Target, a bacterial dihydrodipicolinate synthase family protein: MPILPPRGLIGALVTPLDNECNIDKPGIKTLLEYTIENLHGVLIGAGDIGEGFVLSDQKRVELIKAGMEMVNGRIPLFLNITGDTETRTGENIAYVERIKGELDYKGDIFLSDCPLWYHSNKDLPDLYVEFGRLTPLPFVLCNNPYLIIELQAHLKRKNIRTNVLKKLSKNEQIVGIMHVGELRRAMNYTRAVRDRRDFRIYDGNELDFLGNPSLDGVVAKGANILPREWRAITESSINPKEMLKDEPTYYTDLWKTGQMLKFLHEAYMSNPTAIIKLALKLMGRIGSSVVAEDTPAITPDQESRIYNLLVEYELI

Starting design, a 68-residue minibinder: MIDFFIYFLLYRFLRAVFGDGPDSEEKIKKFAEEAFKNLPPDPTDEQVEEFFKRLLNSEEFQYYKRNR

Predicted complex (target, then binder):
């Protein structure tokens, strides 16, 4: 029986790169040291924020190994395996299995996959039966129509259909979904998988989670910068007794924390990978803010906005 | 209007106080409408603190505390 992923805060970390666009292992270590105490799980190599869609195979394999070595079993590790084809995704699964064996890795691993990046809704259940022959590790789906819409010039499919998710949920090796998008679709997904007690639905939309924390947790890019604050908000959501404190300052402080997270999100939302890396460099947490070549440049206004917010929050 | 985050803090508070029964939704709605009359759409820190002080001193919460 596969393990169940955690409720709460999943930190979707950037992938530190050095000035030659190679994996910056010291940067990964420092970022993890800054964040890991406050995370219920960590997502490494996510397609967009972790640049997983554009890393070469060799860099992806290096990142998988670095992630296992540096997390070292301390918290659940979510590893993005999405390749540009079904075959390449299967190869990434095999690499995770090989590296897990080489390291004798004892921690919990969840394989994160955005199947519509390379496959249609048709026959998705069969796809994961085939992937299940490559590994006993559990899968967590990623549904992100914004990424698929960005590919619209070349692809047509946007969301995992609700009836397809219902079929997928009958595979016990699939243990959750990270949904970026409308809350109404997340509610439909919740209904579709209602017969699975061991299935997580995470909110990949930070602003929606701050306004309506009704899911099993959040996949937060902002946790790169304000992990303690994201933990406090997430704990208040997943532990209902936190809302019954007989202390007015508790609620005021929680409200201020939510405002901090909202304004931070607004500062990076237009170019999250680049702006978050710049912030981390300014904070002294990573040595370089290098991004993949096709990432939009940060404008002077974006740079000023994040800089001023970091000063205001006393992070620099 | 009213900050979504304050709205969700209040709603979760009221769920804890009034419970999840079929009649609780109407009580929550009426309480929330009355509570928000005293909170401007862009409140100061002090106004937010006073808002929660009123909630914690409300007859409904004090009754819940005594009878939980």
């Amino acid at each position: 029986m596969p393990i169940l992923p955690p409720r709460g805060l999943i930190g979707a970390l950037v992938t530190p790169l050095d000035n030659e666009c190679n994996i910056d292992k010291p940067g990964i270590k420092t970022l993890l040291e800054y964040t890991i105490e406050n995370l219920h799980g960590v997502l490494i190599g996510a397609g967009d924020i972790g640049e997983g869609f554009v890393l070469s195979d060799q860099k992806r394999v290096e990142l998988i190994k670095a992630g296992m070595e540096m997390v070292n079993g301390r918290i659940p590790l979510f590893l993005n395996i999405t390749g540009d084809t079904e075959t390449r995704t299967g190869e990434n699964i095999a690499y995770v299995e090989r590296i897990k064996g080489e390291l004798d890795y004892k921690g919990d691993i969840f394989l994160s996959d955005c199947p519509l990046w390379y496959h249609s809704n048709k026959d998705l259940p069969d796809l994961y039966v085939e992937f299940g022959r490559l590994t006993p590790l559990p899968f967590v789906l990623c549904n992100n129509p914004y990424l698929i819409i960005e590919l619209q010039a070349h692809l047509k499919r946007k969301n995992i259909r609700t009836n397809v998710l219902k079929k997928l949920s009958k595979n016990e090796q699939i243990v959750g979904i990270m949904h970026v998008g409308e809350l109404r679709r997340a509610m439909n997904y919740t209904r579709a998988v209602r017969d699975r007690r061991d299935f997580r639905i995470y909110d990949g939309n930070e602003l929606d989670f701050l306004g309506n924390p009704s899911l099993d947790g959040v996949v937060a890019k902002g946790a790169n910068i304000l992990p303690r604050e994201w933990r406090a908000i997430t704990e208040s959501s997943i532990n209902p007794k936190e809302m019954l404190k007989d202390e007015p300052t508790y609620y005021t402080d929680l409200w201020k924390t939510g405002q901090m997270l909202k304004f931070l999100h607004e500062a990076y939302m237009s170019n999250p990978t680049a702006i978050i890396k710049l912030a981390l460099k300014l904070m002294g947490r990573i040595g370089s803010s290098v991004v993949a070549e096709d990432t939009p440049a940060i404008t002077p206004d974006q740079e000023s906005r994040i800089y001023n917010l970091l000063v205001e929050y006393e992070l620099i | 209007m009213i900050d979504f985050f304050i709205y969700f803090l209040l709603y979760r508070f009221l769920r804890a106080v009034f419970g999840d029964g079929p009649d609780s939704e109407e009580k929550i709605k009426k309480f929330a409408e009355e509570a928000f009359k005293n909170l401007p759409p862009d409140p100061t820190d002090e106004q937010v603190e006073e808002f929660f002080k009123r909630l914690l001193n409300s007859e409904e919460f004090q009754y819940y505390k005594r009878n939980r």

The site spans helical stretches of the target around Leu210, Ser237 and Trp255, along with loops bearing Pro213 and Asp246. Residues numbered above 200 belong to the target, and all others to the binder. Every structure and outcome here is a computed prediction, not a laboratory measurement. Each variant is built on and compared with the incumbent, the best design so far.

## Positions 5 and 43

Q: What do F5L in helix 1 and P43F in a loop do to the starting design?

A: They are predicted to diminish binding greatly, so the starting design stays. Phe5 lies against the target's Leu210, Ile233, Leu254, Trp255 and Gly258, while Pro43 only grazes Trp255. The variant has no reliable modelled placement, so neither replacement can be singled out.

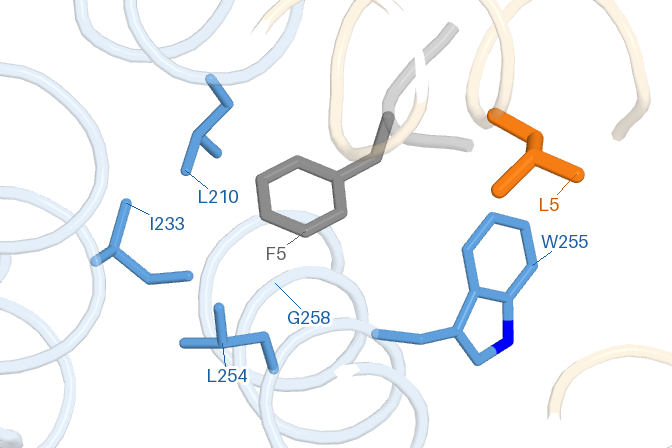
F5L near Leu210, Leu254 and Trp255, with the old side chain gray, the new one orange and target residues blue. Each close-up shows one of several predicted models, with close polar atoms joined by dashes; a bond that most other predictions lack is treated as absent in the text.

## Positions 3 and 52

Q: How do two lysines fare, D3K in the opening loop and F52K in helix 3?

A: Predicted binding diminishes sharply, and both are dropped. Asp3 hydrogen-bonds to Trp255 and Gln259, and Phe52 rests on Tyr251. Lysine can neither accept hydrogen bonds nor supply a ring, so either replacement could hurt, but the variant's placement is too uncertain to tell.

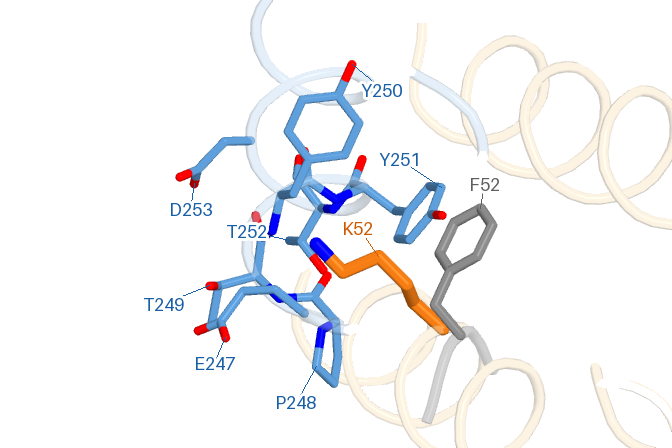
F52K near Pro248, Tyr251 and Thr252, with the variant overlaid on the earlier design's pose.

## Position 5

Q: What happens with F5I alone?

A: It is predicted to boost binding and becomes the incumbent. Ile5 keeps Trp255 and Gly258 and adds Gln259, giving up Leu210, Ile233 and Leu254. The binder's Leu9 now reaches Trp255, and Arg12 trades a hydrogen bond to the Pro213 backbone for one to Ser236. A compact, branched side chain may let helix 1 settle better.

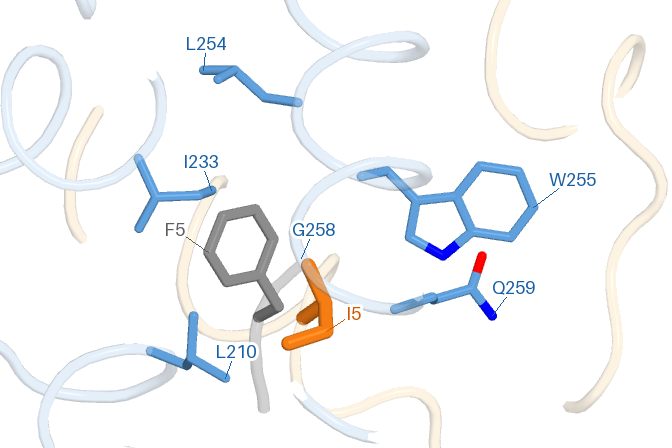
F5I beside Trp255, Gly258 and Gln259.

## Positions 45 and 56

Q: What follows from D45P and L56F, both in helix 3?

A: Binding is predicted to diminish greatly, and the incumbent stands. Pro45 touches Trp255 and Lys256 but cannot keep the salt bridge from Asp45 to Lys256. Phe56 retains the contacts of Leu56 with Asp246, Glu247, Pro248 and Tyr251, and adds Lys245. The lost charge, the added bulk or both may be responsible.

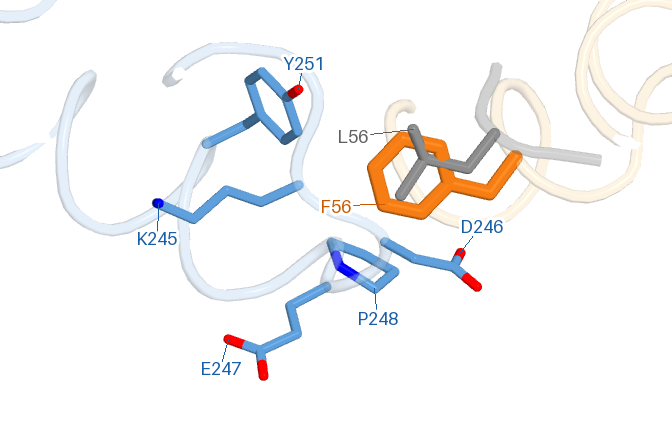
L56F beside Asp246, Pro248 and Tyr251.

## Positions 8 and 12

Q: How does helix 1 respond to F8S and R12K?

A: The pair is predicted to give binding a large boost, and both are carried forward. Phe8 lay on Gly211 and Asn212. Ser8 keeps Gly211 and hydrogen-bonds to the Leu210 backbone, as Arg12 did before. Lys12 preserves the packing on Pro213, Ser237 and Met243, and hydrogen-bonds to Ser237 as well as Ser236. The two seem to share this polar patch well, though their contributions cannot be separated.

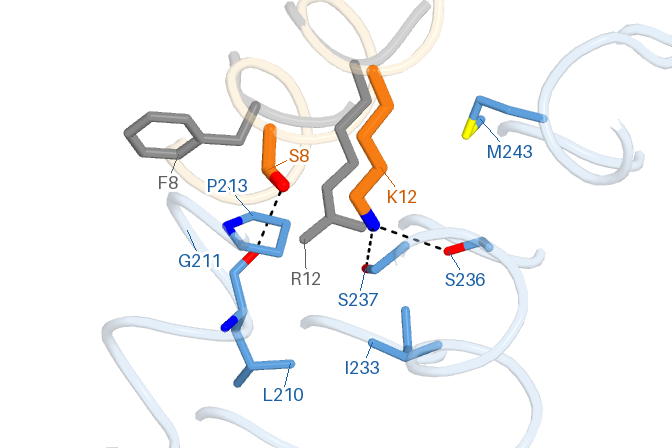
R12K and F8S near Leu210, Gly211, Ser236 and Ser237.

## Positions 23 and 56

Q: What if L56F is paired with D23E in helix 2?

A: This variant is predicted to diminish binding steeply and is set aside. Neither Asp23 nor Glu23 holds a lasting contact with the target. Phe56 keeps Asp246 and Pro248 but loses Glu247 and Tyr251, and the binder's Lys53 leaves Pro248. With a second loss involving L56F, the ring looks the likelier cause.

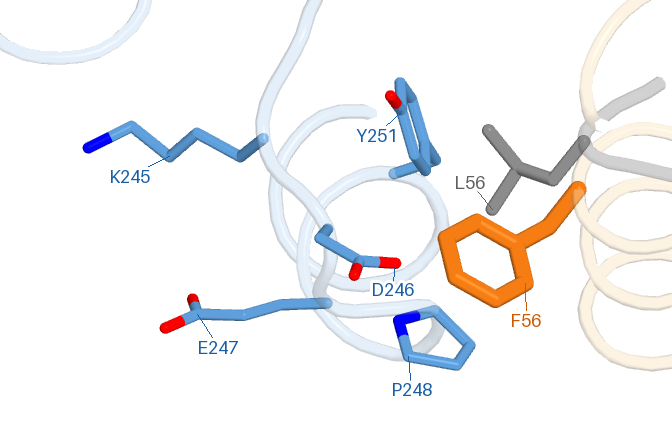
L56F near Asp246, Glu247, Pro248 and Tyr251.

## Positions 52 and 64

Q: What is the effect of F52Y in helix 3 with Y64M in helix 4?

A: Predicted binding is much diminished, so neither is kept. Tyr52 still meets Tyr251 and Met64 still meets Leu244, so the contacts offer little explanation. Burying a new hydroxyl at 52 is one possible cost.

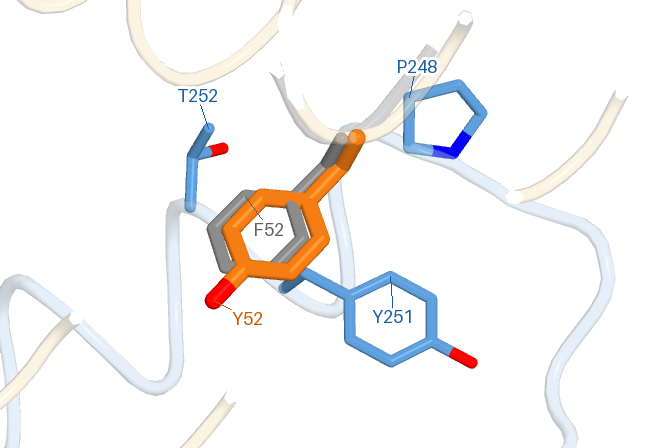
F52Y beside Pro248, Tyr251 and Thr252.

## Positions 49 and 56

Q: How do E49S and L56M in helix 3 compare with the incumbent?

A: They are predicted to diminish binding and are discarded. Glu49 rests on Thr252, which the shorter Ser49 hardly reaches. Met56 keeps Asp246, Glu247 and Tyr251 but lets go of Pro248. Thinner packing along the helix may account for the result.

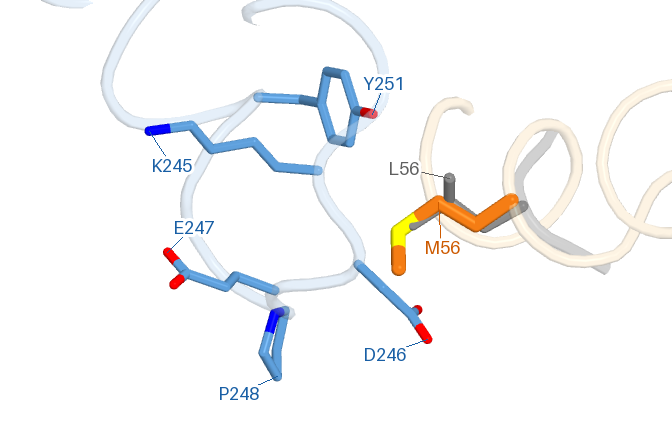
L56M near Asp246, Pro248 and Tyr251.

## Positions 49 and 65

Q: What comes of E49V in helix 3 and K65R in helix 4?

A: The incumbent stays, as the pair is predicted to diminish binding. Val49 still contacts Thr252, and Arg65 preserves the salt bridge from Lys65 to Asp246. The contacts do not explain the loss, although valine generally suits helices less well than glutamate.

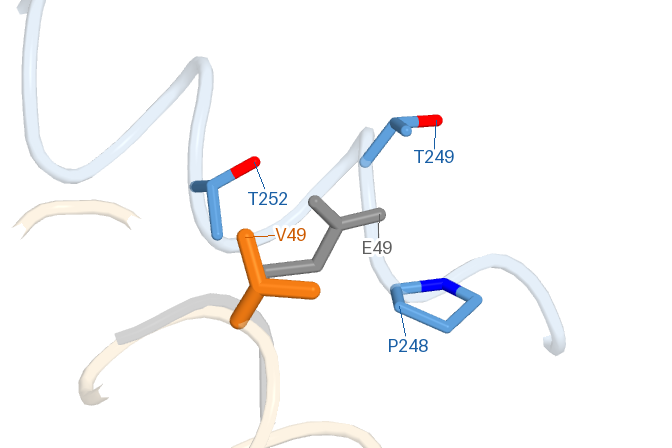
E49V near Pro248, Thr249 and Thr252.

## Positions 3 and 45

Q: What happens when two aspartates become amides, in D3N and D45N?

A: Binding is predicted to diminish greatly, and both aspartates stay. Asn3 loses the hydrogen bond to Trp255, only brushing it and Gln259. Asn45 touches Lys256 without a salt bridge. Since the shapes hardly change, negative charge probably matters at one or both positions.

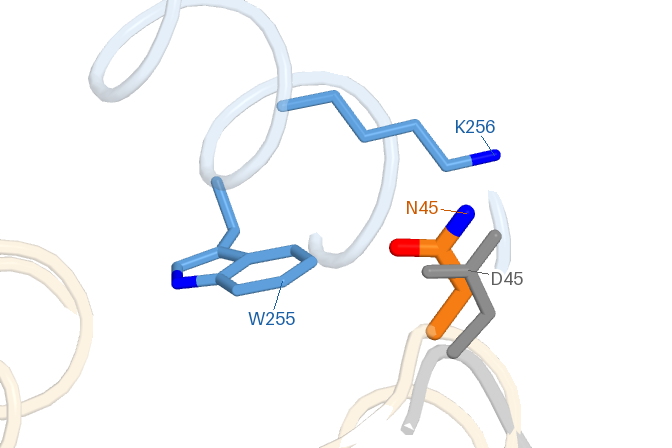
D45N beside Trp255 and Lys256.

## Positions 8 and 13

Q: What do S8F and F13I do in helix 1?

A: Together they are predicted to diminish binding, so neither is adopted. Phe8 touches Gly211 but cannot make serine's hydrogen bond to the Leu210 backbone. Ile13 keeps the contact of Phe13 with Tyr251 and exchanges Leu244 for Met243. The missing bond is a plausible cause, though F13I may contribute.

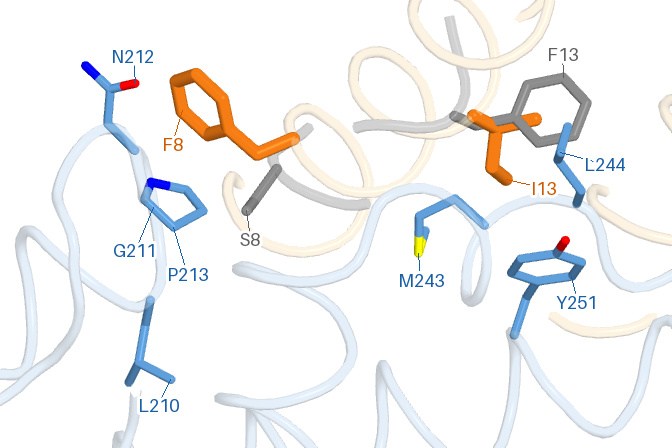
S8F and F13I near Leu210, Gly211, Met243 and Tyr251.

## Positions 6 and 61

Q: How does the binder take I6Y in helix 1 with F61G in helix 4?

A: A large drop in binding is predicted, leaving the incumbent in place. Ile6 sits against Trp255, whereas Tyr6 scarcely meets it. Gly61 loses the contact of Phe61 with Asp246. Glycine may also loosen the helix, so either replacement could be costly.

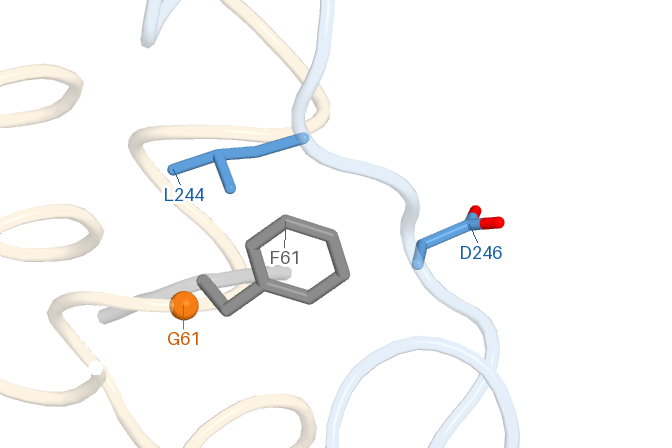
F61G near Leu244 and Asp246.

## Positions 5 and 6

Q: What if I6Y comes with its neighbor I5K?

A: Predicted binding diminishes severely, and both are rejected. The incumbent's two isoleucines cover Trp255, with Ile5 also on Gly258, while the variant finds no dependable placement. A charge and a larger polar ring probably fit this hydrophobic patch poorly.

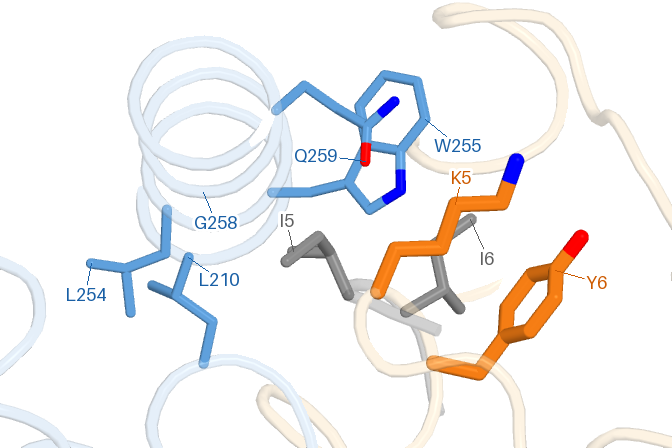
I5K and I6Y near Leu254, Trp255 and Gly258.

## Positions 5 and 56

Q: What results from I5D in helix 1 and L56Y in helix 3?

A: They are predicted to diminish binding greatly and are not kept. Asp5 loses Gly258 and only skims Trp255. The binder's Asp3 swaps its Trp255 hydrogen bond for a salt bridge to Lys262, close to the like-charged Glu266. Tyr56 hydrogen-bonds to Tyr251 and the Lys245 backbone but loses Glu247 and Pro248. The new polar bonds apparently cannot make up for what is lost.

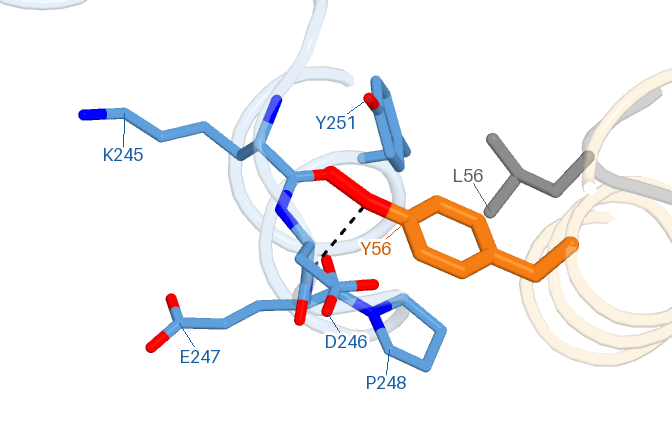
L56Y beside Lys245, Asp246 and Tyr251.

## Positions 4 and 13

Q: What is the outcome of F4M and F13A in helix 1?

A: The variant is predicted to boost binding and becomes the incumbent. Met4 contacts Gly211 and Lys262, as Phe4 did. Ala13 gives up Leu244 and Tyr251 for Met243. Elsewhere, Ala16 reaches Pro240 and Lys65 hydrogen-bonds to the Leu244 backbone, while Phe61 and Tyr64 lose their target contacts. Less bulk may ease the fit, but neither replacement earns the credit alone.

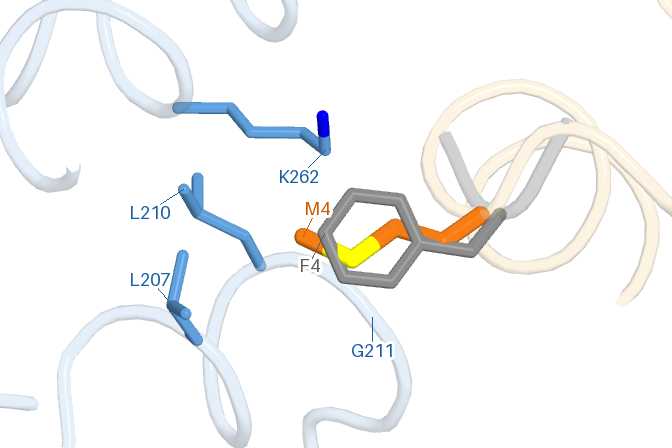
F4M near Leu207, Leu210, Gly211 and Lys262.

## What this target wants

The best design carries F4M, F5I, F8S, R12K and F13A. It has a confidently modelled interface and is predicted to bind far better than the start.

Final design: MIDMIIYSLLYKALRAVFGDGPDSEEKIKKFAEEAFKNLPPDPTDEQVEEFFKRLLNSEEFQYYKRNR

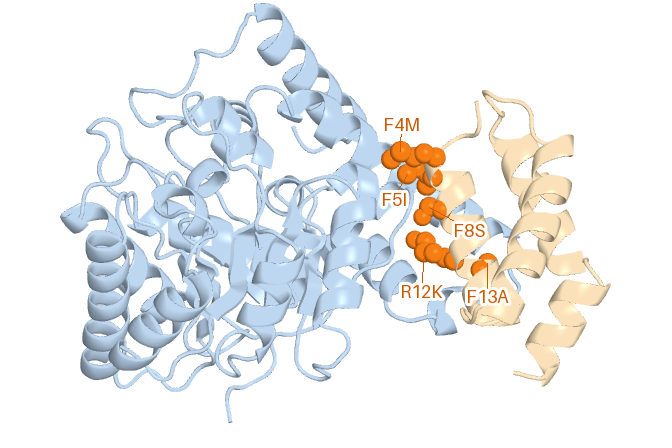
The final complex, with the target pale blue, the binder pale orange and side chains that differ from the start as orange spheres.

The predictions favor aliphatic side chains around the target's Trp255, supplied by the binder's Ile5, Ile6, Leu9 and Val48. Only Ile5 was tested alone, and even the similar leucine fared poorly there when paired with P43F. Further along helix 1, they favor Ser8 and Lys12 as hydrogen-bond partners for the Leu210 backbone, Ser236 and Ser237, with flexible Met4 and small Ala13 in place of rings.

Beyond helix 1, they favor keeping Asp3 by Trp255, Asp45 opposite Lys256 and Lys65 opposite Asp246. Glu49 covers Thr252, Phe52 meets Tyr251, and Leu56 fits between Tyr251 and the Asp246 loop.

The predictions argue against charge at 5, tyrosine at 6, rings at 56 and removal of the acids at 3 and 45. These warnings all come from paired replacements, so they are less certain for any single position.